The target was a CAP domain-containing protein from a Gemmatimonadota bacterium, possibly a single domain of the full protein.

Target sequence: MRVGAWTRRATAVLLLFGVGALTGCRTAAPNSPGTPAPPPVDGALSGDPVAGACPSGRTQAAFEAINRLRSDRGLGALRPNTQLAAAAQGHARDLAEHGMRGHRGSDGSMPVERATRAGYRWTLVGENVAGGYSSPASVIGGWMASPPHRENLLQPGFREAGIAWADAGAPTGFVWVLVLGDRAGVPDGPLGCAG

Starting nanobody, numbered sequentially along the chain: QVQLQESGGGLVQAGGSLRLSCAASGNKYPLNERGWYRQAPGKEREFVAGIEGGSTKYADSVKGRFTISRDNAKNTVYLQMNSLKPEDTAVYYCAAYQAILTRFYWGQGTQVTVSS

Co-folded model of the target and the binder:
């Protein structure tokens, strides 16, 4: 399993890690056909807070499956978080629209940059990505069969998550993105989707 | 559990120096990238310095004054801060990226206060 090295240039208001393979690994950015122009540069990473979707349908089923696995192992439940959901949704759409794979977005972003742009004030962030699974059970099974992905699903320190999917069409099918997090002040007990 | 523990913060006069340390423990896999961020009151957290392997990167505001280094045997990164200015006053957070897990960590932060 290949996970690209994280890197970024310090050119935005929300500055994260600035060292890595990006400077030594050039990739031509493809045009994004039919996509509306992004917000202005001063708000380029996230001009307004972007509310993510509450879990429903497939994302609700995936959330319940993850929490069942965690409960069976004595771990705390992950609470839905709309900021992490927005980060997951944005990346899933980006991967599907650009025919891309992995953790790096078409803008060069890594998961922490996307979570930060969505307003999440993390102390811990992780991400699982998968393509080609058409059901929640299958994507969760795939992650559990992969030791690094399983480690993220079962990490005791994560308290919140957001999950999303997008249809990339053949041959990839569905793209799934799970963003896991922790932050200061996570409420005790179940957090209803802000509901 | 991975833990990042910052130390070395404190009060210092303008023009002075401090050395921050961030010891990591509990990581099952290498912490491929390490770095420092800071947050002044009422401002957003900003990048200060990062290190991956032998490559380093700095924010423009600290180039020439700050140096990041790492000691892999001690699983520790350092930030040597020289020629400190009141504008450097902030909580300094160490950060780590663990590539095999695609997992990112912050420390709890250490206060640096530079008096004029």
């Amino acid at each position: 399993m290949r996970v690209g090295a994280w890197t970024r240039r310090a050119t935005a208001v929300l500055l994260l890690f600035g060292v890595g393979a990006l400077t030594g690994c050039r990739t031509a950015a493809p045009n994004s056909p039919g996509t509306p122009a992004p917000p202005p540069v001063d708000g380029a990473l996230s001009g307004d807070p972007v509310a993510g979707a509450c879990p429903s349908g497939r994302t609700q089923a995936a959330f319940e499956a993850i929490n069942r696995l965690r409960s069976d192992r004595g771990l705390g439940a992950l609470r839905p978080n709309t900021q992490l959901a927005a980060a997951a949704q944005g990346h899933a759409r980006d991967l599907a629209e650009h025919g891309m794979r992995g953790h790096r977005g078409s803008d060069g972003s890594m998961p922490v940059e996307r979570a930060t742009r969505a307003g999440y004030r993390w102390t811990l962030v992780g991400e699982n990505v998968a393509g080609g699974y058409s059901s929640p059970a299958s994507v969760i099974g795939g992650w559990m069969a992969s030791p690094p992905h399983r480690e993220n699903l079962l990490q005791p320190g994560f308290r919140e998550a957001g999950i999303a999917w997008a249809d990339a069409g053949a041959p990839t099918g569905f793209v799934w993105v799970l963003v896991l997090g922790d932050r200061a002040g996570v409420p005790d007990g179940p957090l209803g989707c802000a509901g | 559990q991975v833990q990042l523990q910052e130390s070395g913060g404190g009060l210092v006069q303008a023009g002075g120096s401090l050395r921050l340390s961030c010891a990591a423990s509990g990581n099952k896999y290498p912490l491929n990238e390490r770095g420092w961020y800071r947050q002044a009151p009422g401002k957003e957290r900003e990048f200060v310095a990062g290190i991956e392997g032998g490559s380093t990167k700095y924010a423009d505001s600290v180039k020439g004054r700050f140096t990041i280094s790492r000691d892999n045997a001690k699983n520790t990164v350092y930030l040597q801060m020289n020629s400190l200015k009141p504008e450097d006053t902030a909580v300094y957070y160490c950060a780590a990226y663990q590539a095999i897990l695609t997992r990112f960590y912050w420390g709890q932060g250490t206060q640096v206060t530079v008096s004029s």

All structures and binding changes described here were computed predictions, not laboratory measurements.

The first mutant, F104->Q, was compared with the starting nanobody, which served as the reference until a mutant surpassed it. In the binder's CDR3, F104 lay against target residues W6, F17, M110, P111, V112, W122 and V125, and its backbone hydrogen-bonded to that of V125. Computed binding went down sharply. No reliable pose emerged, probably because a polar amide was a poor substitute for a ring in such hydrophobic surroundings.

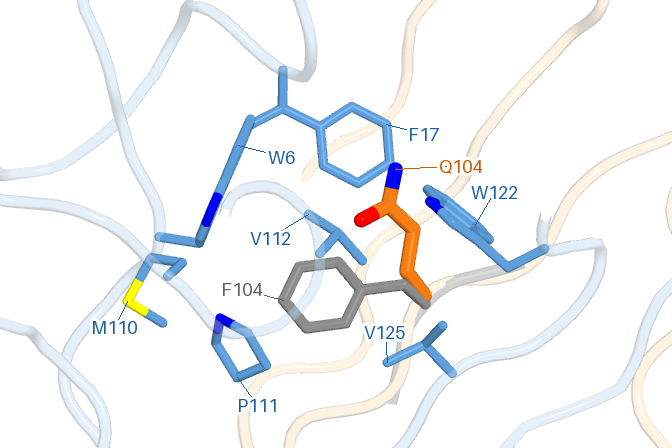
F104->Q near target residues F17, M110, W122 and V125, with the old side chain in gray, the new one in orange and the target's residues in blue. Here and below, any dashes link polar atoms that lie close in one sampled model; the discussion ignores those that don't recur across predictions.

F104->W placed a larger ring in the same hydrophobic patch. It was predicted to be deleterious, and the binder adopted a different pose. Tryptophan kept the backbone bond and the contacts with the target's M110, P111, V112, W122 and V125, but lost W6 and F17. In this background, the extra bulk may have been incompatible with the original arrangement.

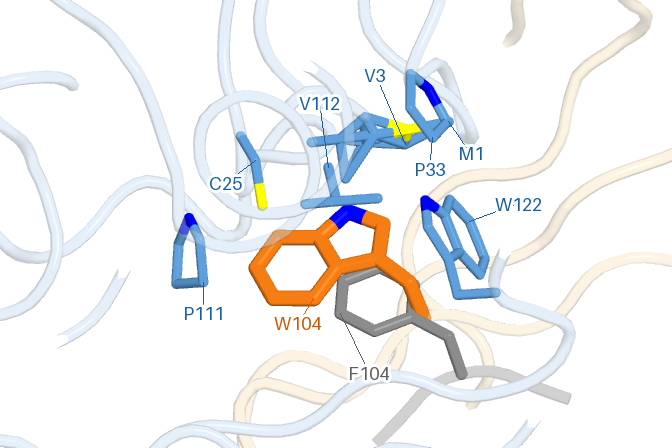
F104->W with target residues P111, V112 and W122.

Y97->F removed the hydroxyl from a CDR3 tyrosine that rested on the target's F17. The mutation was expected to hurt. In a shifted pose, the new ring only grazed F17 and M110, and the binder's W106 lost a hydrogen bond to the backbone of target W122. The hydroxyl had no evident partner on the target, so it may have acted indirectly by positioning the loop.

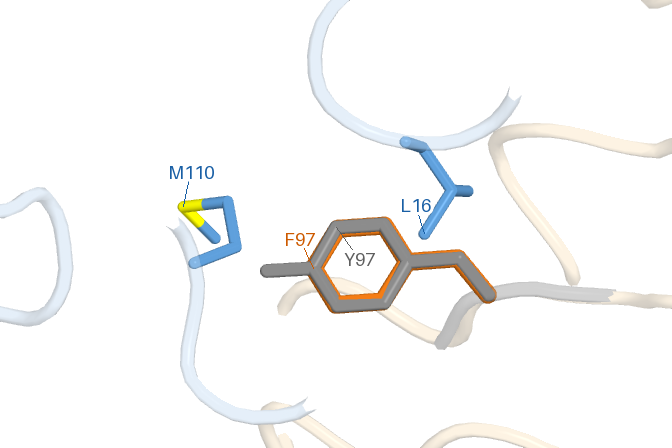
Y97->F beside target residues L16 and M110.

F104->H exchanged the phenyl ring lying among the target's M110, V112 and W122 for an imidazole. This was predicted to be strongly deleterious, and the complex could not be modelled with confidence. Histidine is aromatic but smaller and more polar, which suggested that a flat ring alone was not enough.

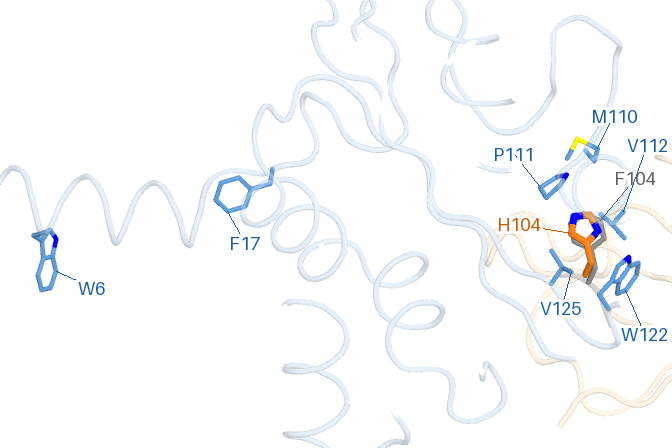
F104->H among target residues M110, P111, V112 and W122.

With F104->V, the ring covering that same nonpolar surface gave way to a short, branched side chain. Computed binding fell steeply, again without a credible pose. Valine preserved the hydrophobic character but presumably could not fill the space.

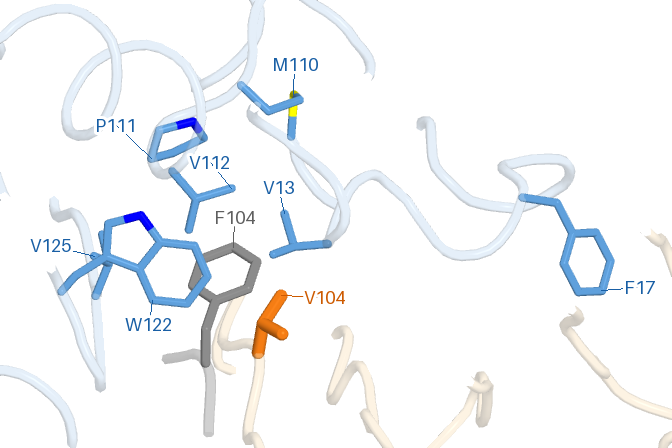
F104->V with target residues F17, V112, W122 and V125.

I100->H altered a CDR3 residue that leaned on P148, in a target helix. The mutation was expected to help, and this mutant became the reference. Histidine still lay on P148, but the binder moved: its Y29 gained a hydrogen bond to target E151, and its R45 gained one to the backbone of W122. Meanwhile, binder Y37 lost its bond to the L16 backbone, Y97 left F17, and T102 left P111. Aromatic rings often stack well on proline, although the benefit could equally have come from the wider rearrangement.

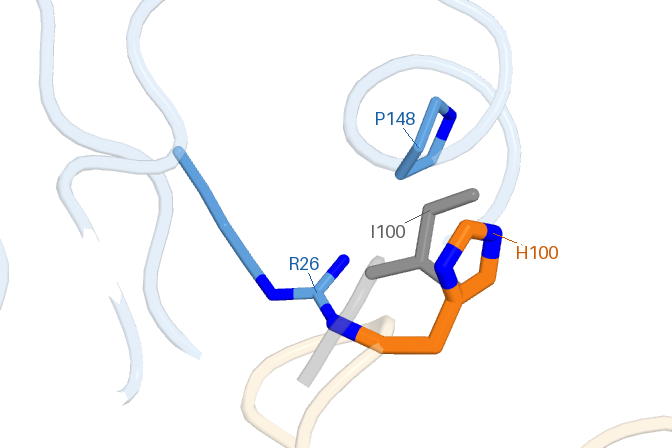
I100->H next to target residues R26 and P148.

L101->I changed the neighboring CDR3 residue, whose side chain touched the target's P148 and E151 while its backbone hydrogen-bonded to N152. Although the two amino acids are isomers, computed binding went far down. The mutant had no dependable pose. Branching close to the backbone may have distorted the loop or shortened its reach along the helix.

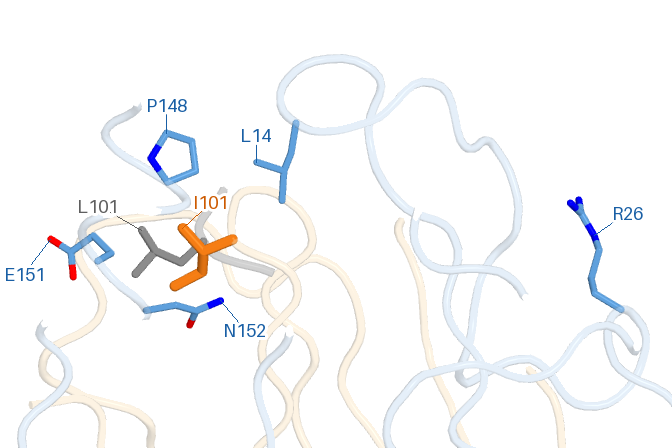
L101->I with target residues P148, E151 and N152.

L101->Y replaced the same leucine, lying on target P148 and E151, with a hydroxyl-bearing ring. This was predicted to be beneficial and was carried forward alongside H100. Tyrosine retained leucine's contacts and added a hydrogen bond to E151, while the binder's Y29 lost its own bond to that glutamate as the pose adjusted. The likely advantage was a side chain able both to cover the helix and to donate to its carboxylate.

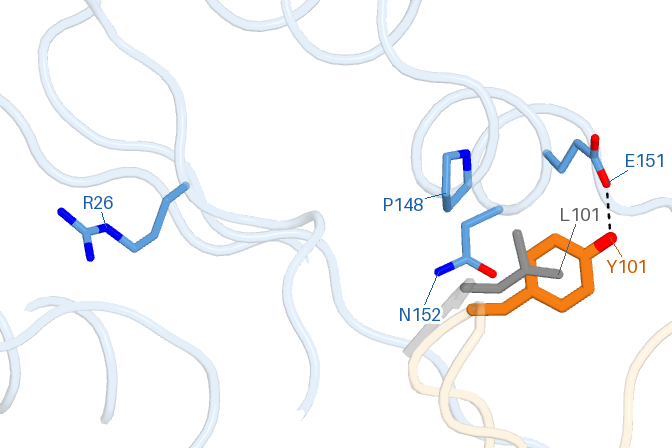
L101->Y alongside target residues P148, E151 and N152.

R103->I removed a CDR3 arginine that stretched across the target's L124, Q155 and F158 and hydrogen-bonded to N152. It was expected to hurt severely. No convincing complex was obtained, plausibly because isoleucine offered neither the length nor the polar tip of arginine.

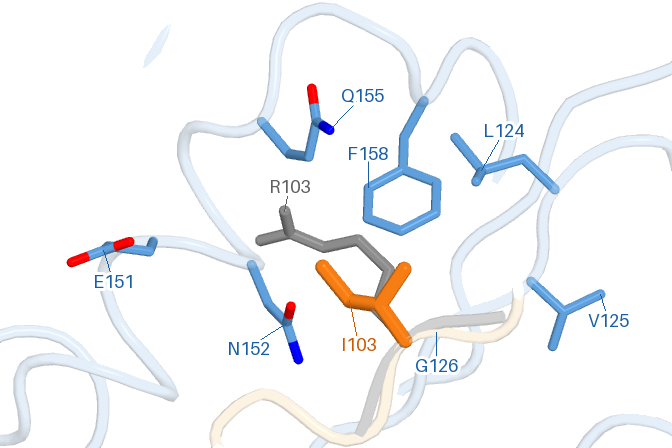
R103->I near target residues L124, N152, Q155 and F158.

Y101->N substituted a small amide for the tyrosine that covered target P148 and bonded to E151. Computed binding dropped markedly. In a shifted pose, asparagine still touched P148 and kept the backbone bond to N152, but lost both the packing and the hydrogen bond with E151. It was probably too short to serve in either role.

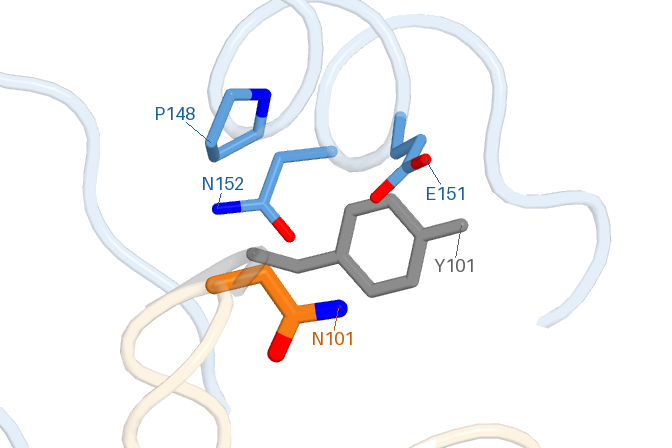
Y101->N with target residues P148, E151 and N152.

F104->I was made in a reference where the phenylalanine contacted the target's M110, P111, V112, W122 and V125, but no longer W6 or F17. The mutation was predicted to be highly deleterious and gave no trustworthy pose. As with valine, a branched aliphatic group seemed unable to replace a broad ring.

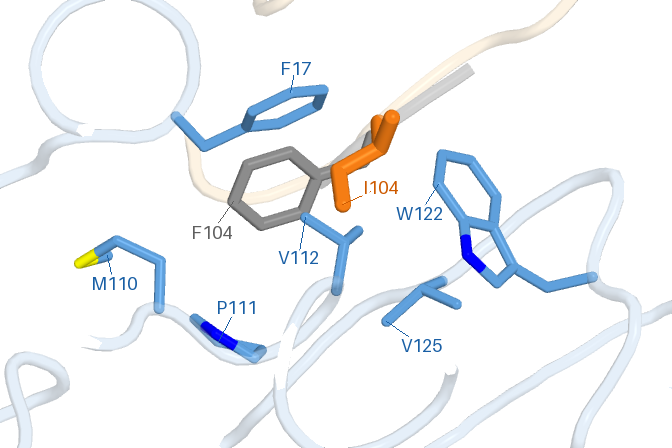
F104->I among target residues M110, V112, W122 and V125.

R34->L altered a CDR1 residue with no consistent contact to the target. It was predicted to be neutral and was not retained. The pose moved, but leucine found no lasting partner either, consistent with a position outside the interface.

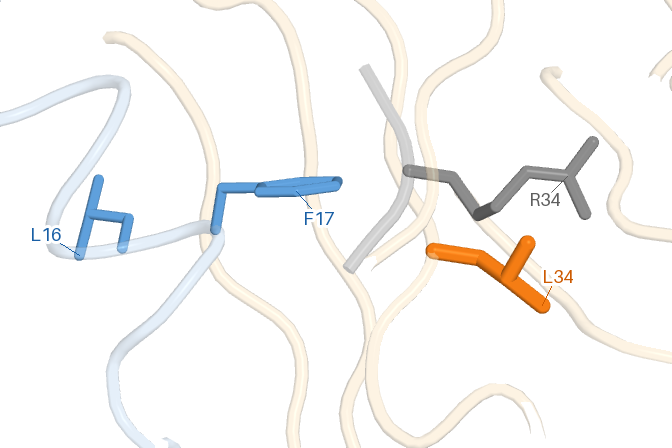
R34->L with target residues L16 and F17.

F104->W was then tested in the reference carrying H100 and Y101, where the phenyl ring sat on the target's M110, P111, V112, W122 and V125. Computed binding went up, and the mutant became the reference. Tryptophan preserved these contacts and the backbone bond to V125, and a shift in pose brought the binder's framework residue E44 into a salt bridge with target R121. The same mutation had been deleterious in the starting design. One possible explanation was that the W6 and F17 contacts it had cost earlier were already gone, leaving the larger ring free to cover the remaining patch.

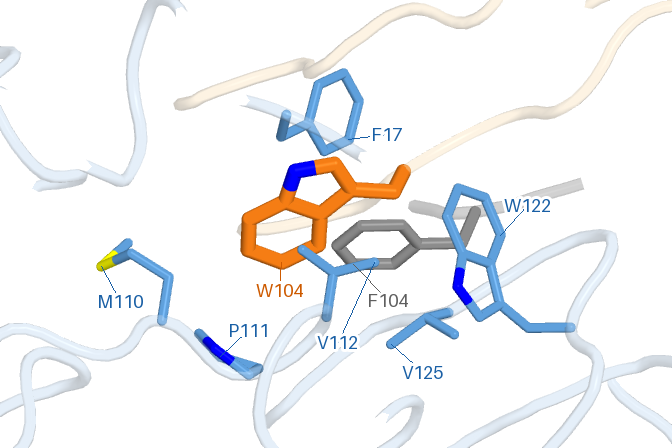
F104->W with target residues M110, P111, V112, W122 and V125.

Y101->N was revisited with W104 in place, the tyrosine still contacting target P148 and bonding to E151. Once more it was expected to hurt greatly. This time no pose could be assigned with confidence, suggesting that W104 could not compensate for a short side chain at the helix.

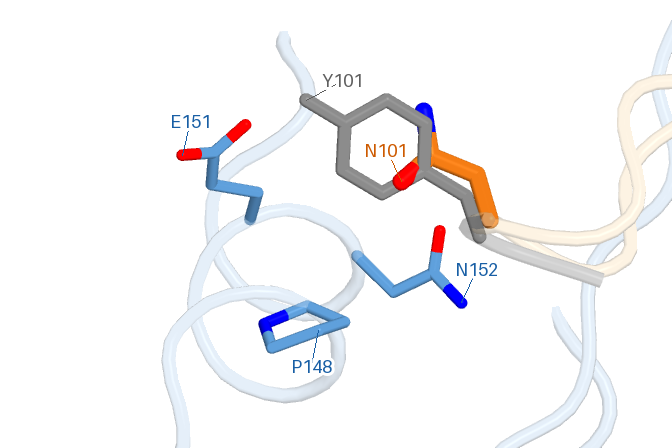
Y101->N beside target residues P148, E151 and N152.

Y97->W enlarged a CDR3 residue that by now only brushed the target's M110. The mutation was predicted to be very deleterious, leaving the binding mode unresolved. So slight a contact did not explain the loss, though both substitutions at this position would fit a role for tyrosine in shaping the loop.

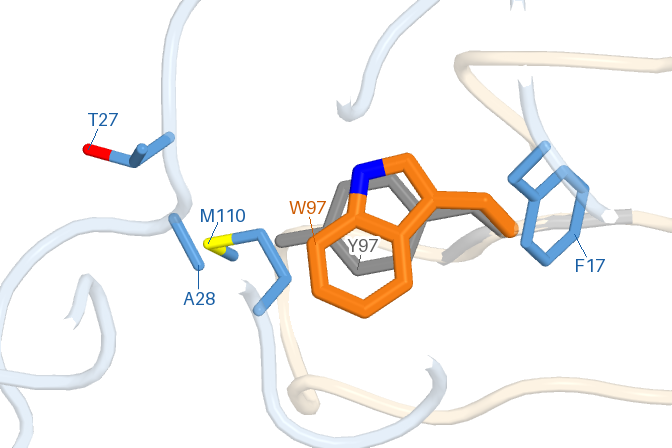
Y97->W near target residues F17, A28 and M110.

T102->Y replaced a CDR3 threonine that touched and hydrogen-bonded to the target's H103, and whose backbone paired with that of E127. Computed binding went down heavily. No reliable pose was found, perhaps because a large ring could not fit where the two backbones came so close.

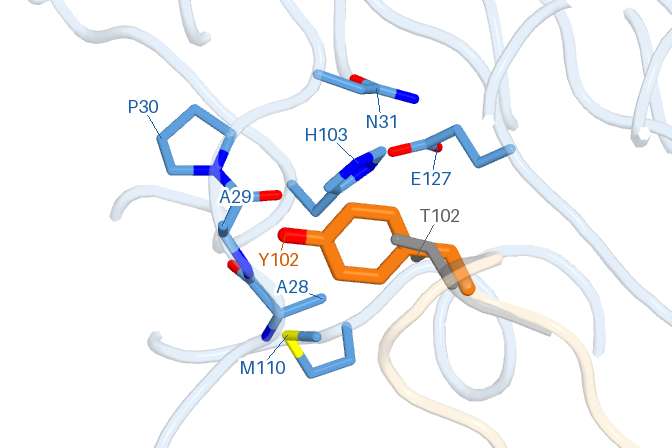
T102->Y with target residues H103, M110 and E127.

The best design overall was I100->H + L101->Y + F104->W. Its predicted binding was far better than that of the starting nanobody, and its interface was modelled with confidence.

Final sequence: QVQLQESGGGLVQAGGSLRLSCAASGNKYPLNERGWYRQAPGKEREFVAGIEGGSTKYADSVKGRFTISRDNAKNTVYLQMNSLKPEDTAVYYCAAYQAHYTRWYWGQGTQVTVSS

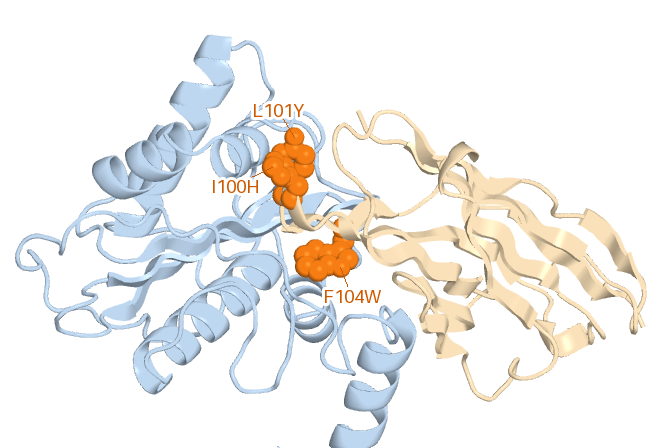
The final complex, with the target in pale blue, the binder in pale orange and the side chains that differ from the start as orange spheres.

Taken together, the predictions favored a binder that ran along the target's strand from T123 to E127, with backbone hydrogen bonds from binder residues T102, W104 and W106 to E127, V125 and T123, respectively. Binder position 104 needed a large hydrophobic ring for the patch around the target's M110, V112 and W122, with tryptophan preferred only once H100 and Y101 were present. At the target helix, histidine was favored at binder position 100 against P148, and tyrosine at 101 to reach E151. The binder's small, polar T102 suited target H103, and its long R103 spanned L124 and F158 while bonding to N152. Salt bridges from binder K28 to E151 and from E44 to R121 completed the modelled interface, but were not tested by mutation.

The predictions argued against polar or branched aliphatic residues at binder position 104, isoleucine or asparagine at 101, a bulky ring at 102 and a short hydrophobic residue at 103. They also favored leaving the binder's Y97 unchanged, despite how little of the target it touched.